Engineer: How does a small helical binder cover an exposed hydrophobic patch while also satisfying the acidic and basic side chains beside it? That is the problem at this site on the cell wall synthesis protein Wag31 from Nonomuraea.

The target sequence is MNRFPRVMGMRSGYDPAEVDALIERIESTLGRGSHTMQPVTADEVRGATFRARRGGYQETAVDFALEAFVVALETQAKRPIRLALAEPTGEMLREEWFETQAARVERVAFRTGRMGTGYNEDEVDAFLDRIVATLRGTTDYPLTAKEVREAAFSTVLLRSGYLIADVDAFLADIAEVLDQRH

The starting minibinder, 63 residues long, is SNMTLAELEKKARKLKRKVFQYFNKYIENLGSGEGEKAWAEFLKYVAQYKVTKAQIEEKKRQQ

Analyst: All the structures and binding effects here come from computation, not measurement. The binder's first helix sets Val19, Phe20 and Phe23 against the patch around target Phe64, Ala68 and Phe69, while its Arg13, Lys14 and Arg17 pair with target aspartates. Its second helix also covers Phe64 and extends Trp39 to target Arg3 and Phe4.

Engineer: What happens in the first trial, which swaps binder arginine 17 to lysine, leucine 30 to tyrosine and tryptophan 39 to glutamine?

Analyst: It ranks far worse, so the starting design stays. Binder Arg17 had paired with target Asp129, and Trp39 had hydrogen-bonded to the backbone of target Arg3. Losing those anchors may matter, but the variant cannot be placed reliably, so its contacts are unknown.

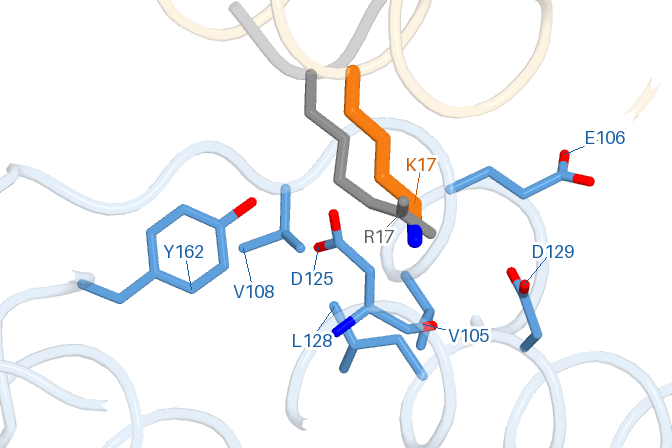
Arginine 17 to lysine is shown near target Leu128 and Asp129, with the old side chain gray, the new one orange and target residues blue. Only one of the repeated predictions is pictured each time, with dashes for its possible hydrogen bonds; the text counts only contacts that most of the models share.

Engineer: What about phenylalanine 20 to leucine with lysine 50 to glutamine?

Analyst: The pair is predicted to be advantageous and gives the best design so far. Binder Leu20 keeps target Arg107 but gives up the ring's contacts with target Phe64, Glu67 and Ala68. Position 50 only grazes the target before and after, so the contacts do not readily explain the gain.

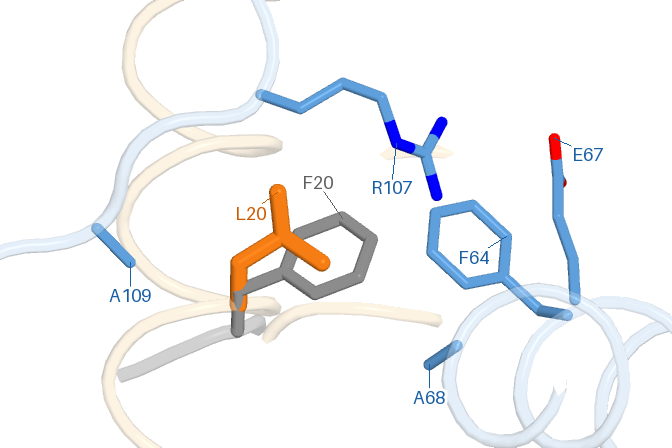
Phenylalanine 20 to leucine is shown beside target Phe64, Ala68 and Arg107.

Engineer: And lysine 18 to methionine, glutamine 21 to asparagine and tyrosine 26 to aspartate?

Analyst: That design is less likely to bind, by the model, and is dropped. The binder shifts, with Met18 and Asn21 settling against target Ala109. It loses Lys18's salt bridge to target Glu121 and Tyr26's hydrogen bond to target Glu27. A short, negative aspartate is probably a poor partner for that glutamate.

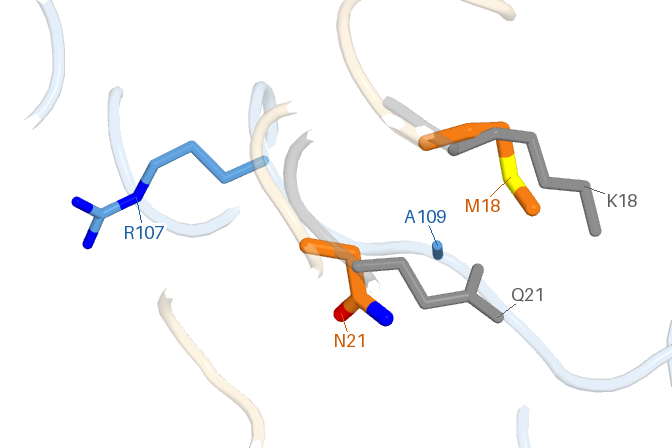
Glutamine 21 to asparagine and lysine 18 to methionine appear near target Arg107 and Ala109, with the old binder laid onto the new pose.

Engineer: How do arginine 13 to lysine, lysine 14 to arginine and phenylalanine 42 to methionine fare?

Analyst: They are predicted to be tolerated, without a gain, and are not kept. Binder Arg14 preserves the salt bridge to target Asp122. Lys13 hardly reaches target Asp129 and Met42 leaves target Ala65, apparently at little net cost.

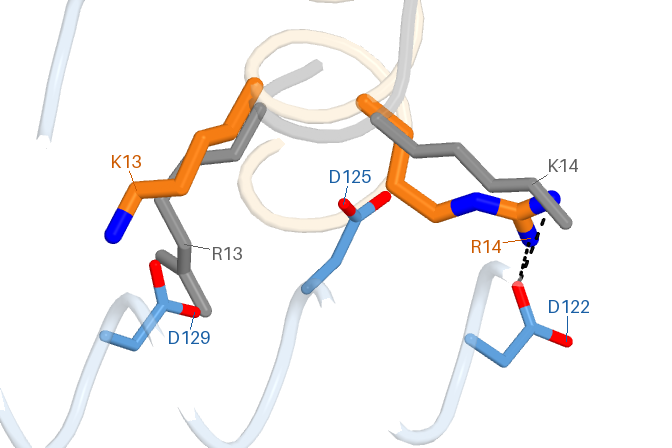
Lysine 14 to arginine and arginine 13 to lysine are shown with target Asp122, Asp125 and Asp129.

Engineer: Suppose the swaps are lysine 18 to tyrosine, phenylalanine 23 to isoleucine and leucine 30 to tyrosine.

Analyst: The ranking is about the same, so the best design so far stands. Binder Tyr18 replaces the salt bridge to target Glu121 with a hydrogen bond, Ile23 trades target Phe69 for Ala65, and Tyr30 in the loop adds target Gly33. Gains and losses may cancel.

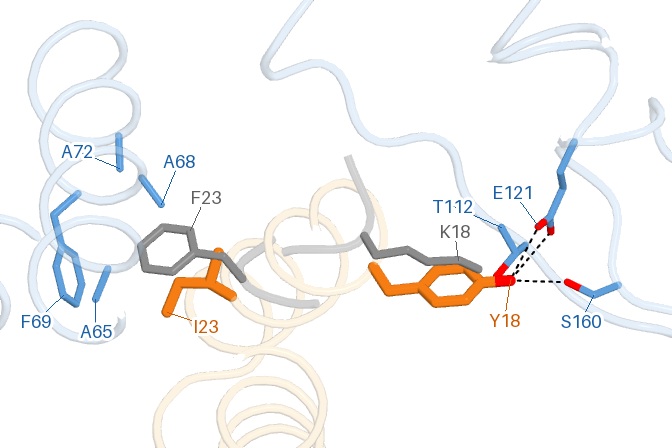
Phenylalanine 23 to isoleucine and lysine 18 to tyrosine are shown with target Ala65, Phe69, Thr112 and Glu121.

Engineer: What comes of valine 19 to alanine with tryptophan 39 to phenylalanine?

Analyst: This is expected to be a stronger binder, and both swaps carry forward. Binder Phe39 lies against target Arg3 and Phe4, though without the backbone hydrogen bond. Ala19 draws back from target Phe64, which binder Leu20 now reaches. The smaller side chain may let the helix settle differently, but neither swap is tested alone.

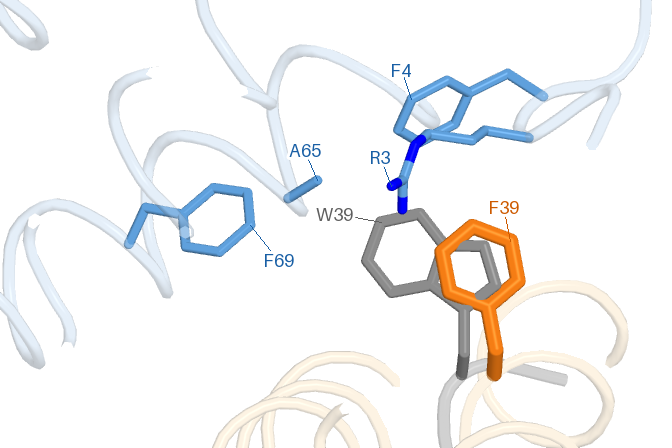
Tryptophan 39 to phenylalanine is shown among target Arg3, Phe4 and Phe69.

Engineer: How about phenylalanine 23 to leucine, leucine 30 to methionine and tyrosine 49 to isoleucine?

Analyst: Together they are predicted to be very damaging and are discarded. Binder Leu23 loses target Phe69, and Ile49 loses target Thr60, while Met30 still meets target Glu27. Removing both aromatic rings plausibly leaves the patch less well covered.

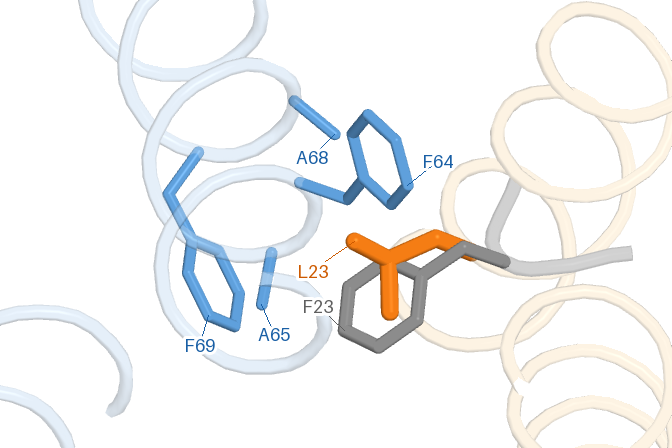
Phenylalanine 23 to leucine is shown with target Ala65, Ala68 and Phe69.

Engineer: What do lysine 25 to glutamate and leucine 43 to glutamate do?

Analyst: They are expected to hurt, so neither stays. Binder Glu25 only brushes target Arg114. Glu43 still rests on target Pro5, but a charge probably suits that nonpolar ring less than leucine does. Binder Tyr26 also loses its hydrogen bonds to target Arg3 and Glu27.

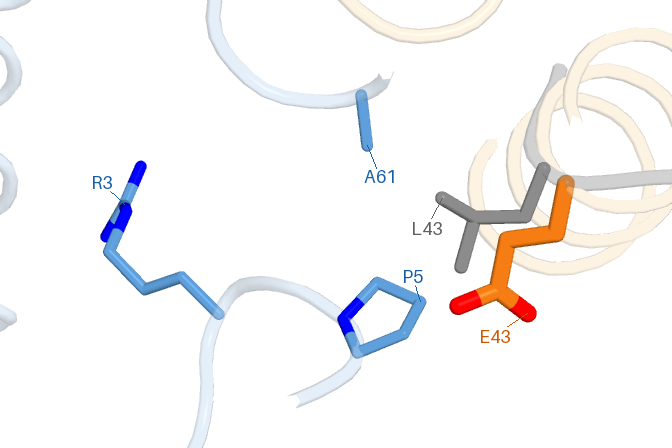
Leucine 43 to glutamate is shown near target Arg3, Pro5 and Ala61.

Engineer: And a trial of phenylalanine 39 to tyrosine with valine 46 to leucine?

Analyst: It ranks far worse and is set aside. Binder Tyr39 hydrogen-bonds to the backbone of target Arg3 but loses the packing against Arg3 and Phe4. Leu46 meets the same target residues as valine, Thr60, Ala61 and Phe64. Added bulk may disturb the fit, since binder Tyr26 again loses its hydrogen bonds.

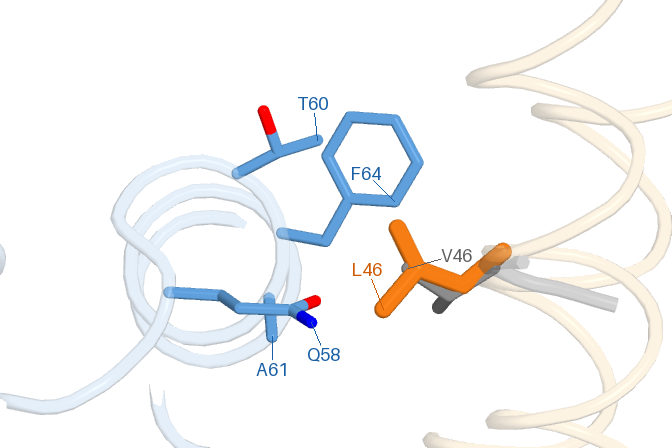
Valine 46 to leucine is shown against target Thr60, Ala61 and Phe64.

Engineer: What follows from asparagine 24 to aspartate, phenylalanine 39 to tryptophan and glutamine 50 to leucine?

Analyst: The result is more likely to bind, by the model, and becomes the best design so far. Binder Trp39 regains the backbone hydrogen bond to target Arg3 while touching target Phe4 and Phe69. Leu50 exchanges a hydrogen bond to target Gln58 for nonpolar contact spanning Thr60 and Ala61. Either could contribute, and so could Asp24, although it has no lasting target contact.

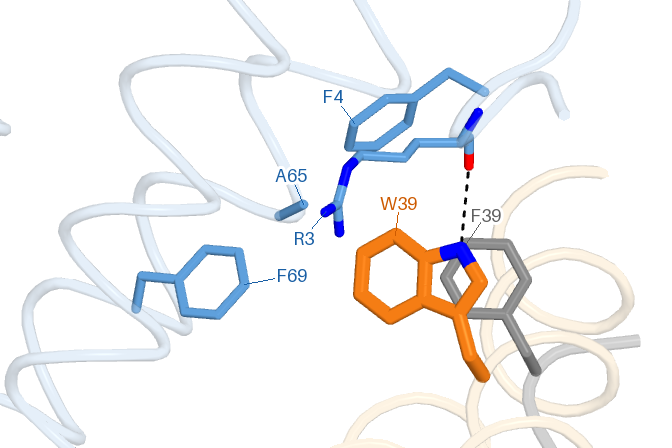
Phenylalanine 39 to tryptophan is shown with target Arg3, Phe4 and Phe69.

Engineer: Where do arginine 17 to alanine and phenylalanine 23 to methionine lead?

Analyst: To what is expected to be a weaker binder, which is not kept. In the best design so far, Arg17 bonds to the backbone of target Val108 and pairs with target Asp125, and alanine's methyl group can do neither. Binder Met23 retains target Ala68 and Phe69, so the missing arginine is the likelier cause.

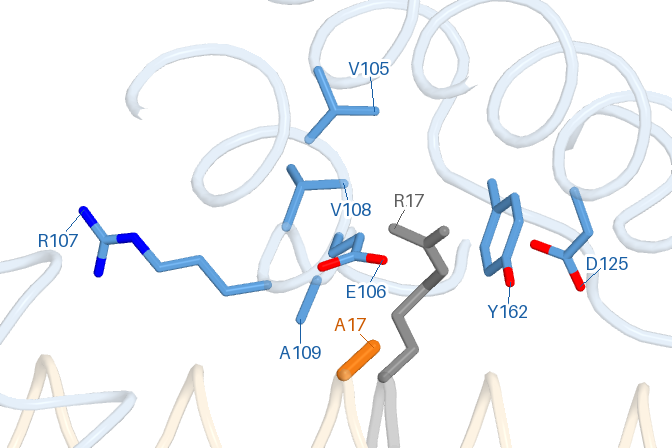
Arginine 17 to alanine is shown near target Val108, Ala109 and Asp125.

Engineer: What about arginine 17 to histidine, leucine 20 to aspartate and phenylalanine 23 to isoleucine?

Analyst: That combination ranks far worse and is dropped. Binder His17 scarcely reaches target Asp125, and Ile23 loses target Phe69. Asp20 gains a salt bridge to target Arg107 but leaves Phe64. The new charge pair apparently cannot repay the lost arginine bonds and hydrophobic cover.

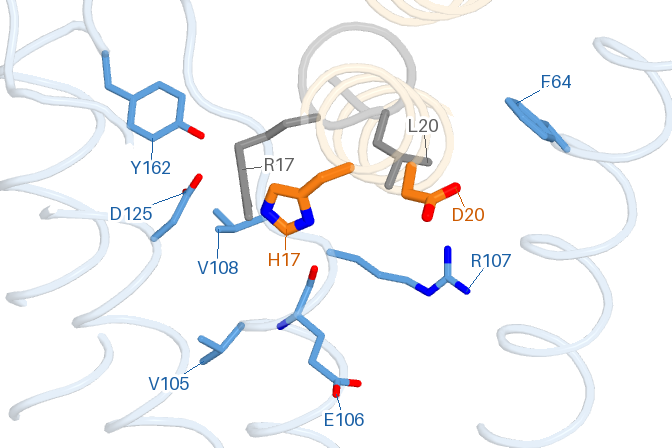
Arginine 17 to histidine and leucine 20 to aspartate are shown with target Phe64, Arg107 and Asp125.

Engineer: How does the design respond to glutamine 21 to arginine and leucine 50 to isoleucine?

Analyst: Its rank hardly moves, and the swaps are not adopted. Binder Ile50 covers target Thr60 and Ala61 as leucine does. Arg21 extends from target Ala109 to Arg107 and Val108, so touching more of the target does not necessarily improve a prediction.

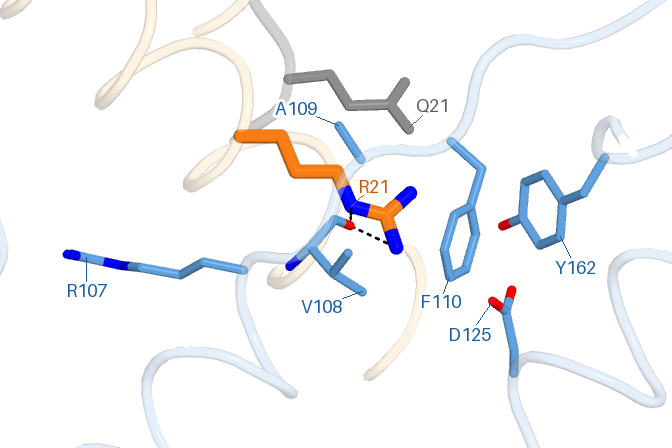
Glutamine 21 to arginine is shown alongside target Arg107, Val108 and Ala109.

Engineer: And leucine 20 to phenylalanine with tryptophan 39 to histidine?

Analyst: These are expected to hurt badly, so the best design so far remains. Binder His39 only skims target Arg3, losing the hydrogen bond and the contacts with target Phe4 and Phe69. Its small polar ring probably suits that aromatic corner poorly. Binder Phe20 also exchanges target Phe64 for Ala68 and may share the blame.

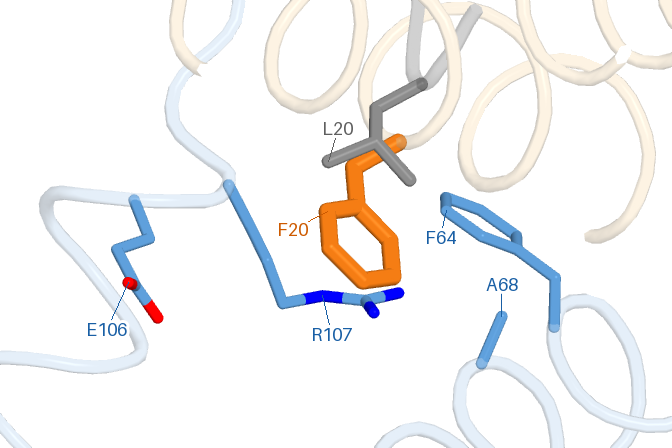
Leucine 20 to phenylalanine is shown beside target Phe64, Ala68 and Arg107.

Engineer: What is the effect of phenylalanine 23 to methionine with tryptophan 39 to phenylalanine?

Analyst: The pair is predicted to be tolerated, ranking about level, and is not carried forward. Binder Met23 covers target Ala65, Ala68 and Phe69, while Phe39 rests against target Arg3 and Phe4. This suggests that the tryptophan's hydrogen bond is dispensable, and that alanine 17 was the problem when it accompanied Met23.

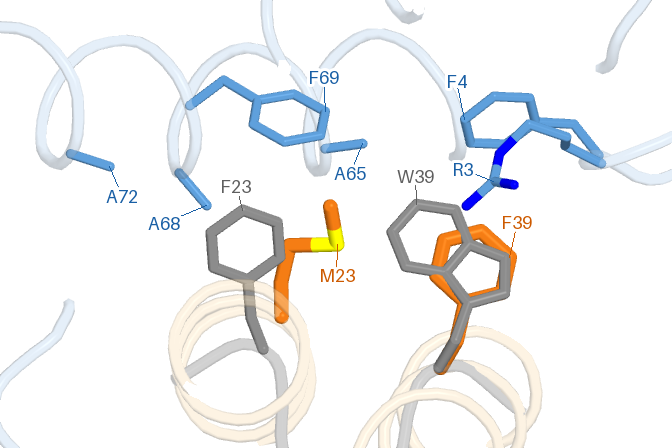
Phenylalanine 23 to methionine and tryptophan 39 to phenylalanine are shown with target Arg3, Phe4, Ala68 and Phe69.

Engineer: How do lysine 16 to valine, phenylalanine 23 to tryptophan and leucine 30 to phenylalanine turn out?

Analyst: Binding is far less likely, by the model, and they are rejected. Binder Lys16 had lain along target Phe64 and paired with target Glu106, a pairing valine cannot make. Trp23 may be too large for the space by target Ala68 and Phe69. Both ideas are tentative, because no dependable bound arrangement emerges.

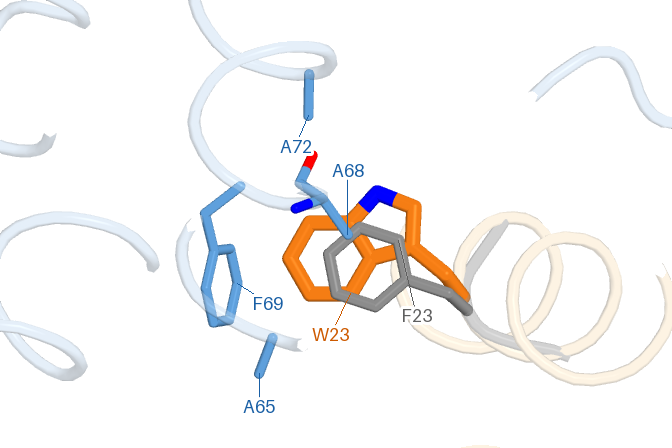
Phenylalanine 23 to tryptophan appears near target Ala68 and Phe69, with the variant laid onto the earlier design's pose.

Engineer: Which design is best overall?

Analyst: The one that differs from the start by valine 19 to alanine, phenylalanine 20 to leucine, asparagine 24 to aspartate and lysine 50 to leucine, with Trp39 restored. It ranks far better than the start, and its interface is predicted with confidence.

Its sequence is SNMTLAELEKKARKLKRKALQYFDKYIENLGSGEGEKAWAEFLKYVAQYLVTKAQIEEKKRQQ

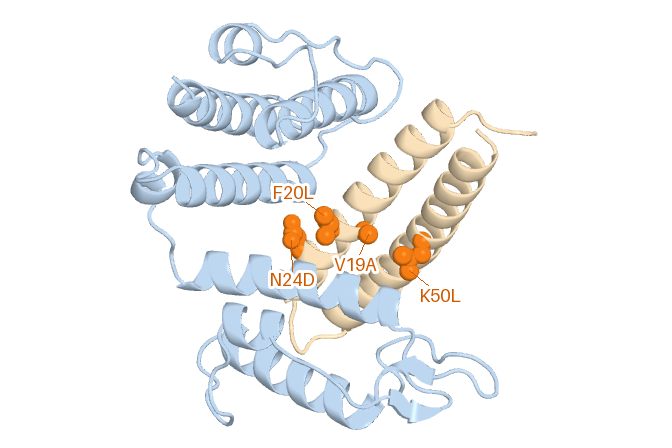
The whole final complex shows the target in pale blue and the binder in pale orange, with side chains that differ from the start as orange spheres.

Engineer: So what does this target want from a binder?

Analyst: The predictions favor closely fitted nonpolar cover from target Thr60 to Phe69. On the binder, that means Ala19 beside Leu20, phenylalanine or methionine at 23, Val46, Tyr49, and leucine or isoleucine at 50. At binder position 39 they favor tryptophan or phenylalanine against target Phe4.

Around that core, they favor binder Arg17 reaching target Asp125 and the Val108 backbone, positive side chains at 13, 14 and 16 facing target acids, and Tyr26 bonding to target Glu27.

They disfavor designs that replace binder Arg17, put acids at 20, 26 or 43, or carry glutamine, histidine or tyrosine at 39. Leucine or tryptophan at 23 and leucine at 46 also appear only in designs ranked far worse. Every swap comes with others, so these preferences for single positions remain inferences.